Interviewer: What stands out at this site on the target, a DUF2190 family protein from Paenibacillaceae?

Designer: A loop glutamate, which forms an acidic patch with the neighboring aspartate beside largely nonpolar strands. All structures and binding outcomes here come from computation, and none is measured.

Interviewer: The target sequence is: MARFVRSDGGYNQPTTVGIPVAASQTINVGDIIQITAASGLASAAIASSTTVVGVAQNAITTGASPTAQDIVYIIPAEDNVFRVAYSGTTKTSIAQADLYGTLFNLANKTTVNLDNTTGGMCQIVGYNNAQQTADVVFAVAKKV

The starting nanobody is: EVQLVESGGGLVQAGGSLRLSCVASGIILSRYYNAWYRQPPGNERDWVATIIARQKVYADSVKGRFTVSRDNAKNTLYLQMNSLEPEDTATYYCWDQEHRIWGQGTLVTVSS

Structure prediction before any mutation:
Amino acid sequence: MARFVRSDGGYNQPTTVGIPVAASQTINVGDIIQITAASGLASAAIASSTTVVGVAQNAITTGASPTAQDIVYIIPAEDNVFRVAYSGTTKTSIAQADLYGTLFNLANKTTVNLDNTTGGMCQIVGYNNAQQTADVVFAVAKKV
Amino acid sequence: EVQLVESGGGLVQAGGSLRLSCVASGIILSRYYNAWYRQPPGNERDWVATIIARQKVYADSVKGRFTVSRDNAKNTLYLQMNSLEPEDTATYYCWDQEHRIWGQGTLVTVSS
Repeated sequence: MARFVRSDGGYNQPTTVGIPVAASQTINVGDIIQITAASGLASAAIASSTTVVGVAQNAITTGASPTAQDIVYIIPAEDNVFRVAYSGTTKTSIAQADLYGTLFNLANKTTVNLDNTTGGMCQIVGYNNAQQTADVVFAVAKKV
Repeated sequence: EVQLVESGGGLVQAGGSLRLSCVASGIILSRYYNAWYRQPPGNERDWVATIIARQKVYADSVKGRFTVSRDNAKNTLYLQMNSLEPEDTATYYCWDQEHRIWGQGTLVTVSS
């Protein structure tokens, strides 16, 4: 699961934002959350996600017809650092040289893929290889 | 009384610009999730843009042309619309997720 580590934006503690959830979602606490460009609704992130908005603080399951009451609360991605598990078969650990450099993609809604850097969004700012975790900042690049 | 009031709509030529405002009364706008939607004539309401904290997310049809913003001191959500196209013709609504309320809408008509 992804979890909050600290804020780099000058806030004293994490804030949460409620977001209505898209249809057919299963979201767990610590899931990385994206916004679907077709609807503006929250969904669990996938390896190809480019619109990560935060990390879920509650679980929720939606069917085919969600309502405005189907809400996930997130700690926003912007200005916050999260601890996330990592995976990789070629690159199996993080080194000091990886910090503040290469952007890695997700493997899934809870895991960074160390083997995937094409169009990556996760900047590593700390790590613990004994626990196989990375402290990451999500790069959120949007057109105006 | 609790309401959201949109303003700034009107008739504009294609290629032109408008700035929509949504002022809340009786409530404080959510500091974190507010959105603009639009309803083209005879169609369903479509999502336009969302602001989450300071992060802005847009529908593909408006990326690069529209900008959402929020001034929490003025309790106001904004939508700056540039390079308007006839397909942007719609009634525009603001949405506050925390209170789950809609504004009354403001009509934007883009002529060719």

With each chain numbered sequentially, how do they meet?

Designer: In CDR2, binder R54 forms salt bridges with that acidic pair, target E78 and D79. CDR1, CDR3 and framework W47 cover nearby strands and loops.

Interviewer: What does Y33K/R100F do?

Designer: It ranks far worse. Binder Y33 in CDR1 normally rests on target I19 and P20 and hydrogen-bonds to the G40 backbone, while R100 in CDR3 bonds to the target's A68 backbone. The variant has no reliable pose, so either mutation could be responsible.

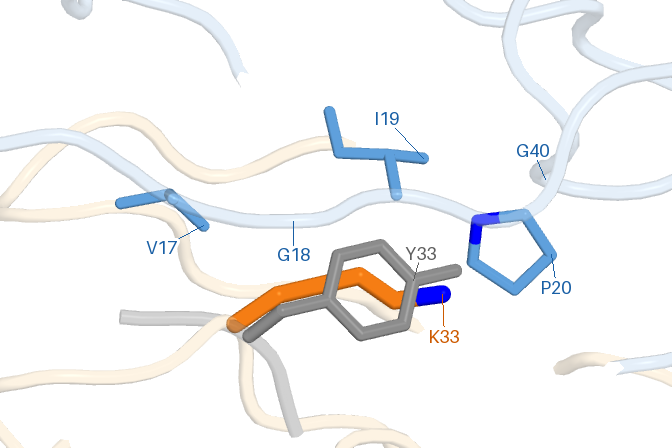
Y33K near target I19, P20 and G40, with the old side chain gray, the new one orange and target residues blue. Here and below, any dashes link polar atoms that lie close in one sampled model; only those that persist from model to model count as bonds in the text.

Interviewer: And A53R, in CDR2?

Designer: Computed binding goes up. Alanine makes no lasting contact, whereas arginine reaches target P76 and forms a salt bridge with E78. Its length and positive charge probably suit the edge of the acidic patch. This becomes the working design.

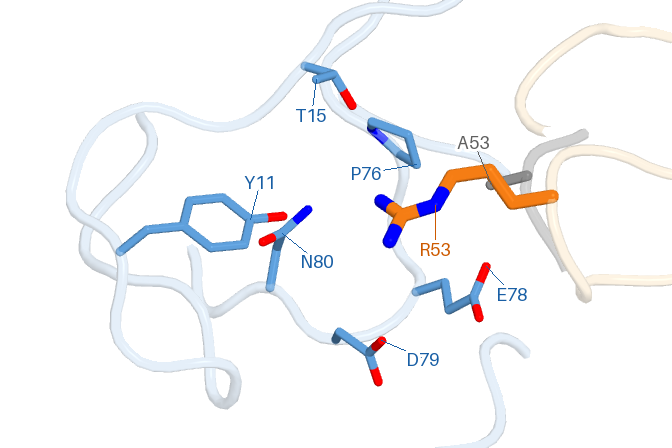
A53R near target P76, E78 and D79.

Interviewer: How about I52L/Q97R?

Designer: The pair underperforms in silico. In CDR2, leucine keeps isoleucine's contact with target V53 but loses V17. In CDR3, arginine keeps target P20 and adds I71, but gives up glutamine's hydrogen bond to the A68 backbone. Either loss could matter.

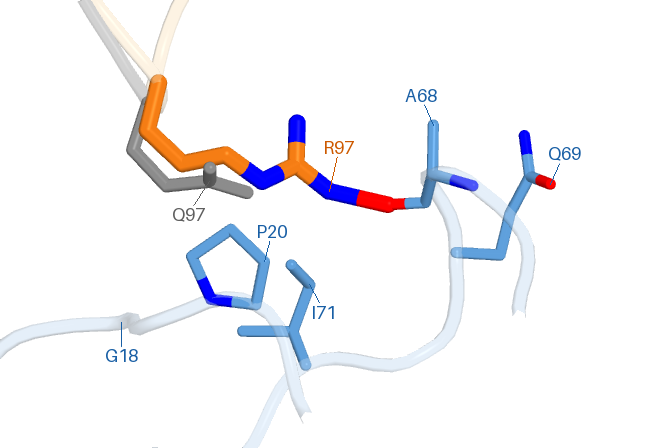
Q97R near target P20, A68 and I71.

Interviewer: What happens with Y33R/R53Y?

Designer: Computed binding drops sharply, and no dependable pose emerges. The mutations remove both the tyrosine lying on target I19 and P20 and the arginine paired with E78, so I can't separate their effects.

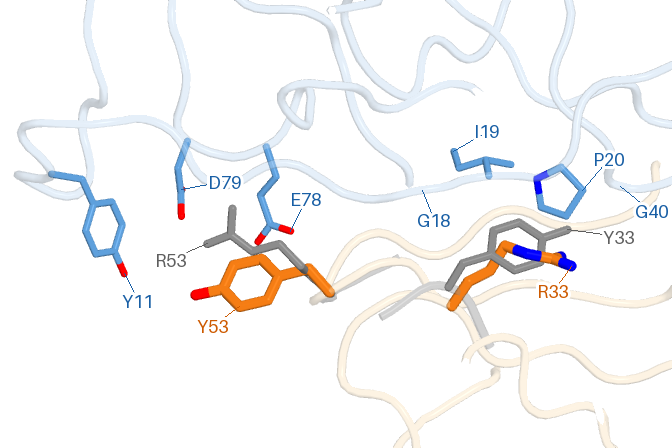
Y33R/R53Y near target I19, P20, G40 and E78.

Interviewer: What about T50S, in CDR2?

Designer: It is predicted to be neutral, and threonine stays. Threonine only grazes target G40, and serine, a methyl group smaller, has no stable contact, so little appears to be at stake.

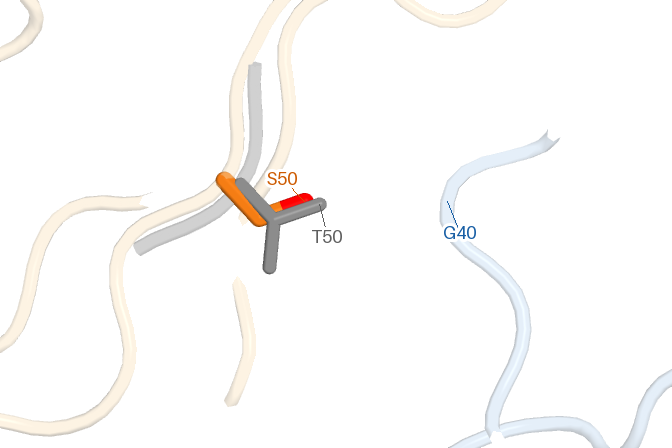
T50S near target G40.

Interviewer: And R31K/Y32F, in CDR1?

Designer: The variant ranks about the same and isn't kept. Lysine gains a faint touch on target V17 while phenylalanine loses tyrosine's. Both mutations conserve the chemistry at the fringe of the interface.

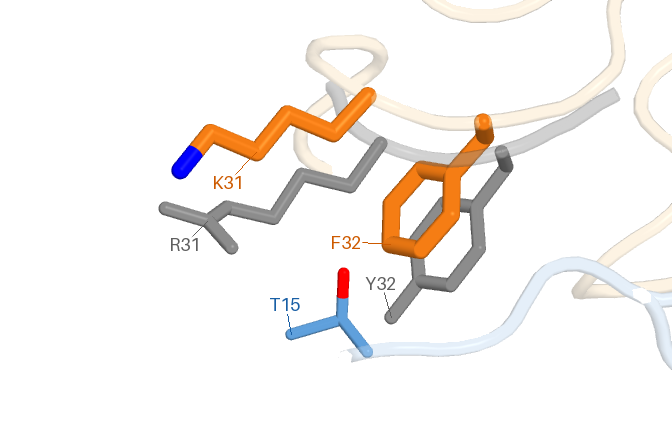
R31K/Y32F near target T15.

Interviewer: What does R31E/K56L give?

Designer: It is predicted to stabilize the complex and becomes the working design. E31 merely brushes target V17. In CDR2, K56 has no steady contact, but L56 lies against target K142 and K143 and makes a backbone-to-backbone hydrogen bond with A141. Binder R54 also pairs backbones with K143, though its charge now sits near K142, and framework Y37 bonds to the target's S39 backbone. Shedding positive charge may let the binder approach those lysines, but neither mutation is isolated.

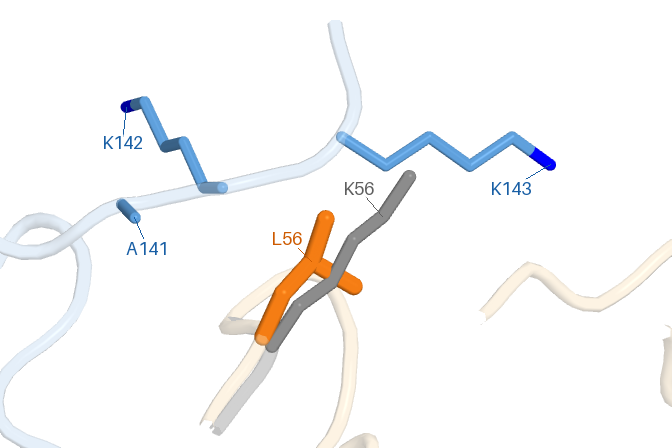
K56L near target A141, K142 and K143.

Interviewer: How does I52Y fare?

Designer: It ranks worse. Tyrosine keeps target V53 and reaches I19 and I35, but leaves V17. Binder Y37 and R53 lose hydrogen bonds to target S39 and Y11, respectively. I infer that isoleucine's compact shape fits these strands better than a ring that shifts its neighbors.

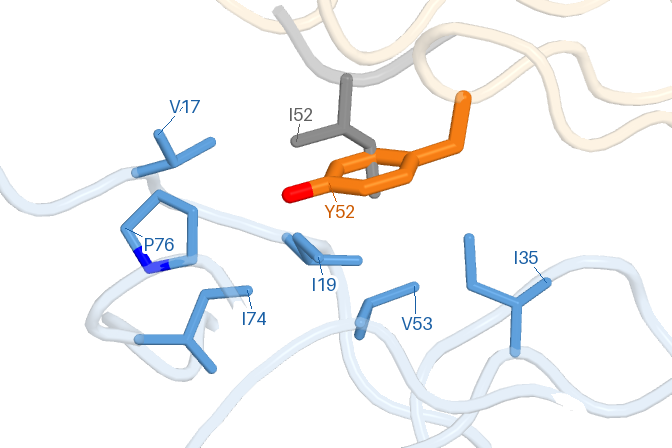
I52Y near target V17, I19, I35 and V53.

Interviewer: And R53I/V57A?

Designer: That is predicted to be strongly deleterious. In the working design, R53 hydrogen-bonds to target Y11 and lies against V17 and E78. Isoleucine touches only V17 and P76. Also in CDR2, alanine keeps valine's contact with target I35 but loses T51. Shorter reach at either position could contribute.

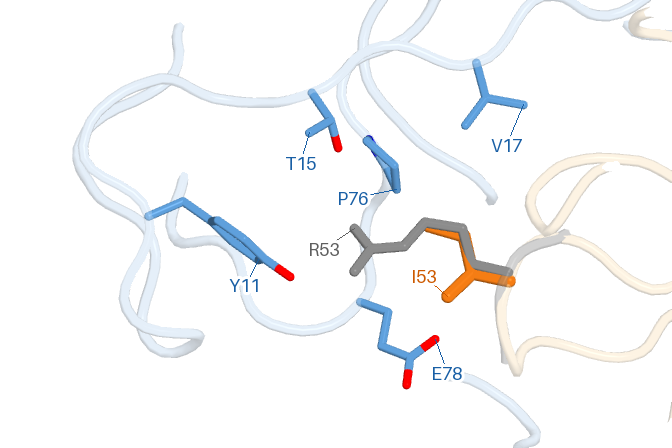
R53I near target Y11, V17, P76 and E78.

Interviewer: What about R54I/R100H?

Designer: Computed binding goes down. I54 retains the backbone pairing with target K143 but loses the salt bridges and the backbone hydrogen bond to E78. H100 still touches target A68, without arginine's hydrogen bond or its contact with Q69. Both positions lose polar interactions, a plausible cost.

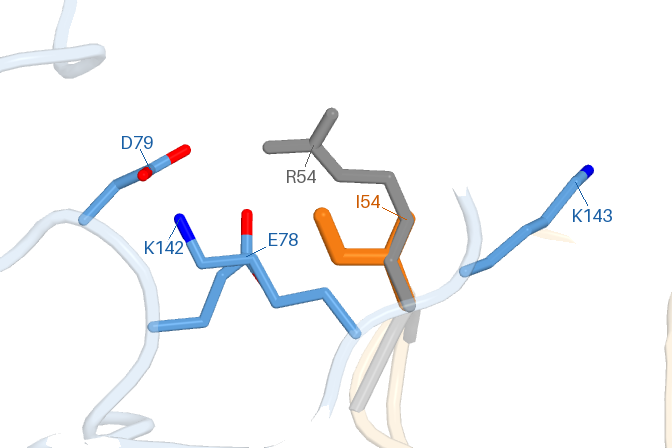
R54I near target E78, D79, K142 and K143.

Interviewer: Where does E31L/R53G land?

Designer: It ranks far worse. Leucine loses only a slight touch on target V17. Glycine gives up target Y11 and V17, scarcely reaches E78 and makes the loop more flexible. I suspect R53G, though the two mutations come together.

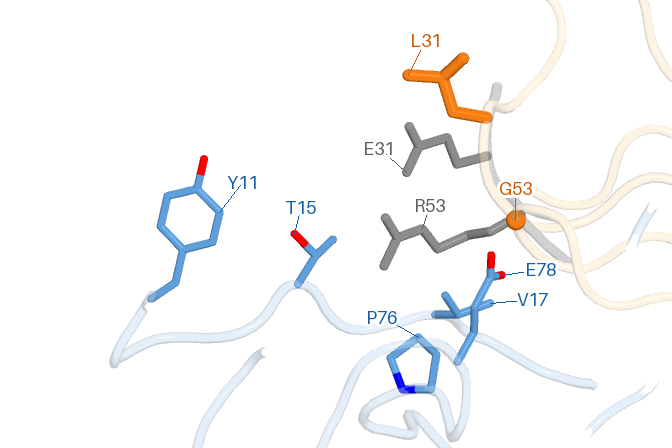
E31L/R53G near target Y11, V17 and E78.

Interviewer: And Y32L/R54H?

Designer: The ranking hardly moves, so the working design stays. Leucine sits more fully on target V17. Histidine lacks the salt bridges but hydrogen-bonds to target E78, keeps both backbone bonds and avoids arginine's like charge near K142. Those changes may offset each other.

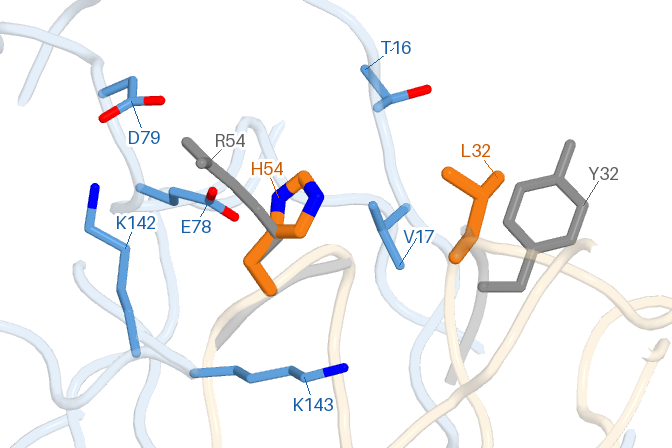
Y32L/R54H near target V17, E78, D79 and K143.

Interviewer: What comes of R54N/Q97I?

Designer: It is predicted to be neutral and isn't carried forward. Like histidine, asparagine hydrogen-bonds to target E78 and preserves both backbone bonds, suggesting that position 54 can manage with an uncharged polar group. Isoleucine stays on target P20 but loses the bond to A68.

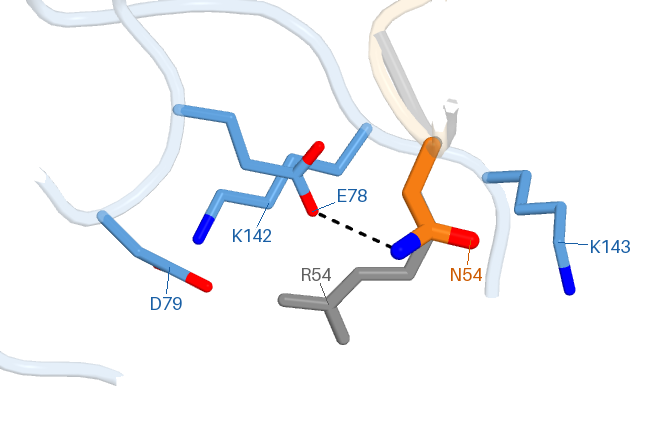
R54N near target E78, D79 and K143.

Interviewer: How about R53D/Q55K?

Designer: It is predicted to destabilize the complex severely, leaving no trustworthy pose. Binder Q55 normally bonds to the target's V52 backbone and rests on V53 and V140. Lysine would bring charge to those valines, and aspartate could repel target E78, but both explanations are inferences.

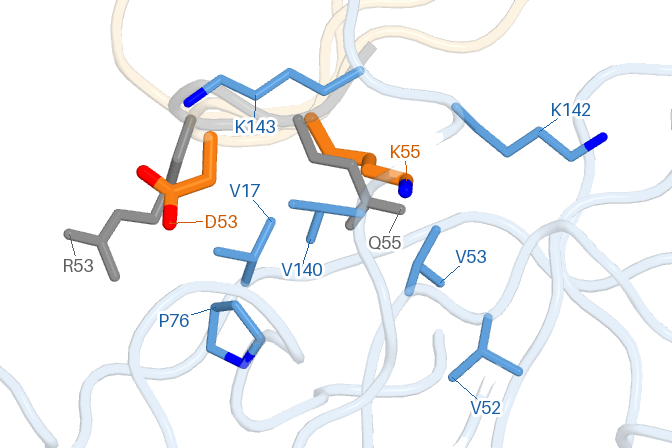
R53D/Q55K near target V52, V53, P76 and V140.

Interviewer: What does Y32R/Q97Y do?

Designer: It outperforms the working design in silico and replaces it. R32 only skims target V17, as tyrosine does. Y97 trades glutamine's bond to target A68 for one to the G18 backbone, and covers I71 as well as P20. Binder W95 settles onto target P20 and L41, while R53 switches its hydrogen bond from Y11 to T15. A ring with a hydroxyl plausibly suits this nonpolar patch with exposed backbone, though Q97Y isn't tested alone.

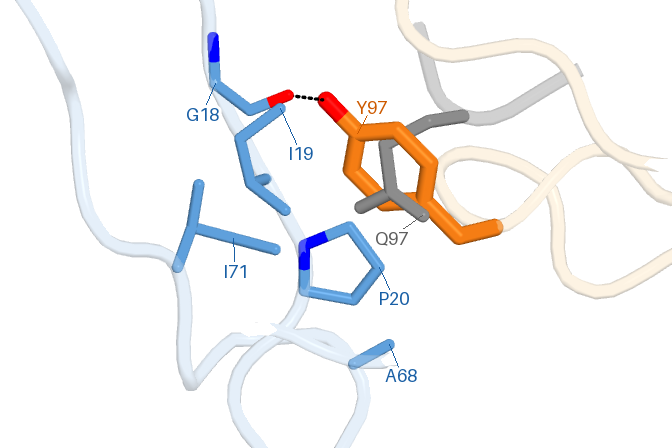
Q97Y near target G18, P20, A68 and I71.

Interviewer: And Y33W/L56I?

Designer: Computed binding falls steeply. I56 keeps leucine's contacts. W33 still covers target I19 and P20 and adds G18, but loses the hydrogen bond to G40. Binder W95 leaves target P20 and L41, and Y97 loses its bond to G18. The larger ring may crowd CDR3, although I can't exclude an effect of L56I.

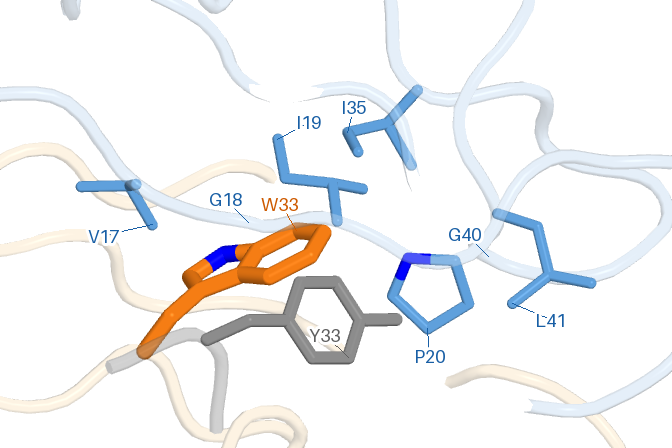
Y33W near target G18, I19, P20 and G40.

Interviewer: What about T50S on this working design?

Designer: Here it ranks worse. Again the faint contact with target G40 disappears, and binder Y33 picks up target I35. The contacts don't explain why the same mutation costs something in this background.

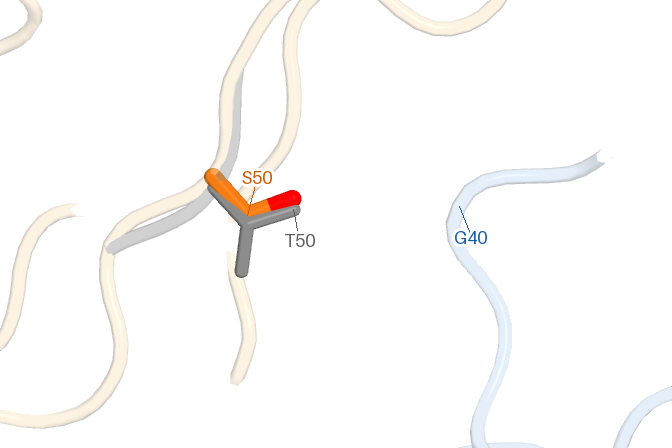
T50S beside target G40.

Interviewer: Which design is best overall?

Designer: The one carrying R31E/Y32R/A53R/K56L/Q97Y, which ranks far better than the start and has a confidently predicted interface.

Its sequence is: EVQLVESGGGLVQAGGSLRLSCVASGIILSERYNAWYRQPPGNERDWVATIIRRQLVYADSVKGRFTVSRDNAKNTLYLQMNSLEPEDTATYYCWDYEHRIWGQGTLVTVSS

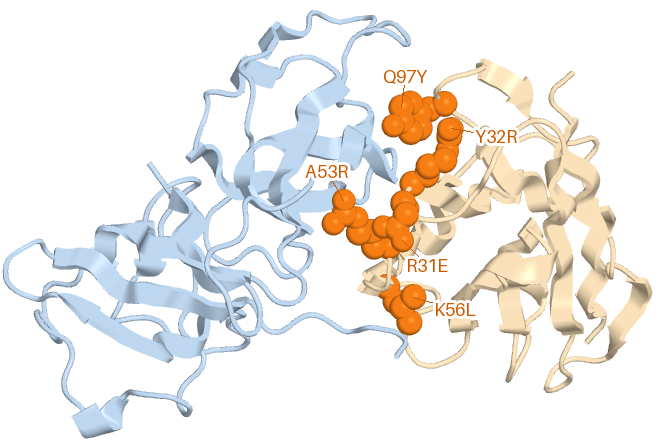
The final complex, with the target pale blue, the binder pale orange and side chains that differ from the start as orange spheres.

Interviewer: So what does this target want from a binder?

Designer: The predictions favor a closely fitted CDR2. That means isoleucine at 52 against the nonpolar strands, arginine at 53 beside the acidic loop, and a polar residue at 54 that can bond to target E78. The favored design also has Q55 bonding to the target backbone, uncharged L56 along the terminal lysines, and V57 on target I35. Aromatics cover the rest: binder Y33, W95 and Y97 gather around target P20, with both tyrosines bonding to backbone, while framework W47 and Y37 meet the loop around target S39. Positions 31 and 32 appear more tolerant.

The predictions argue against a bulky ring at 52 and against trimming T50 in the final design. Every variant that replaces Y33 or R53 ranks far worse, so both are best retained, although each of those variants carries a second mutation.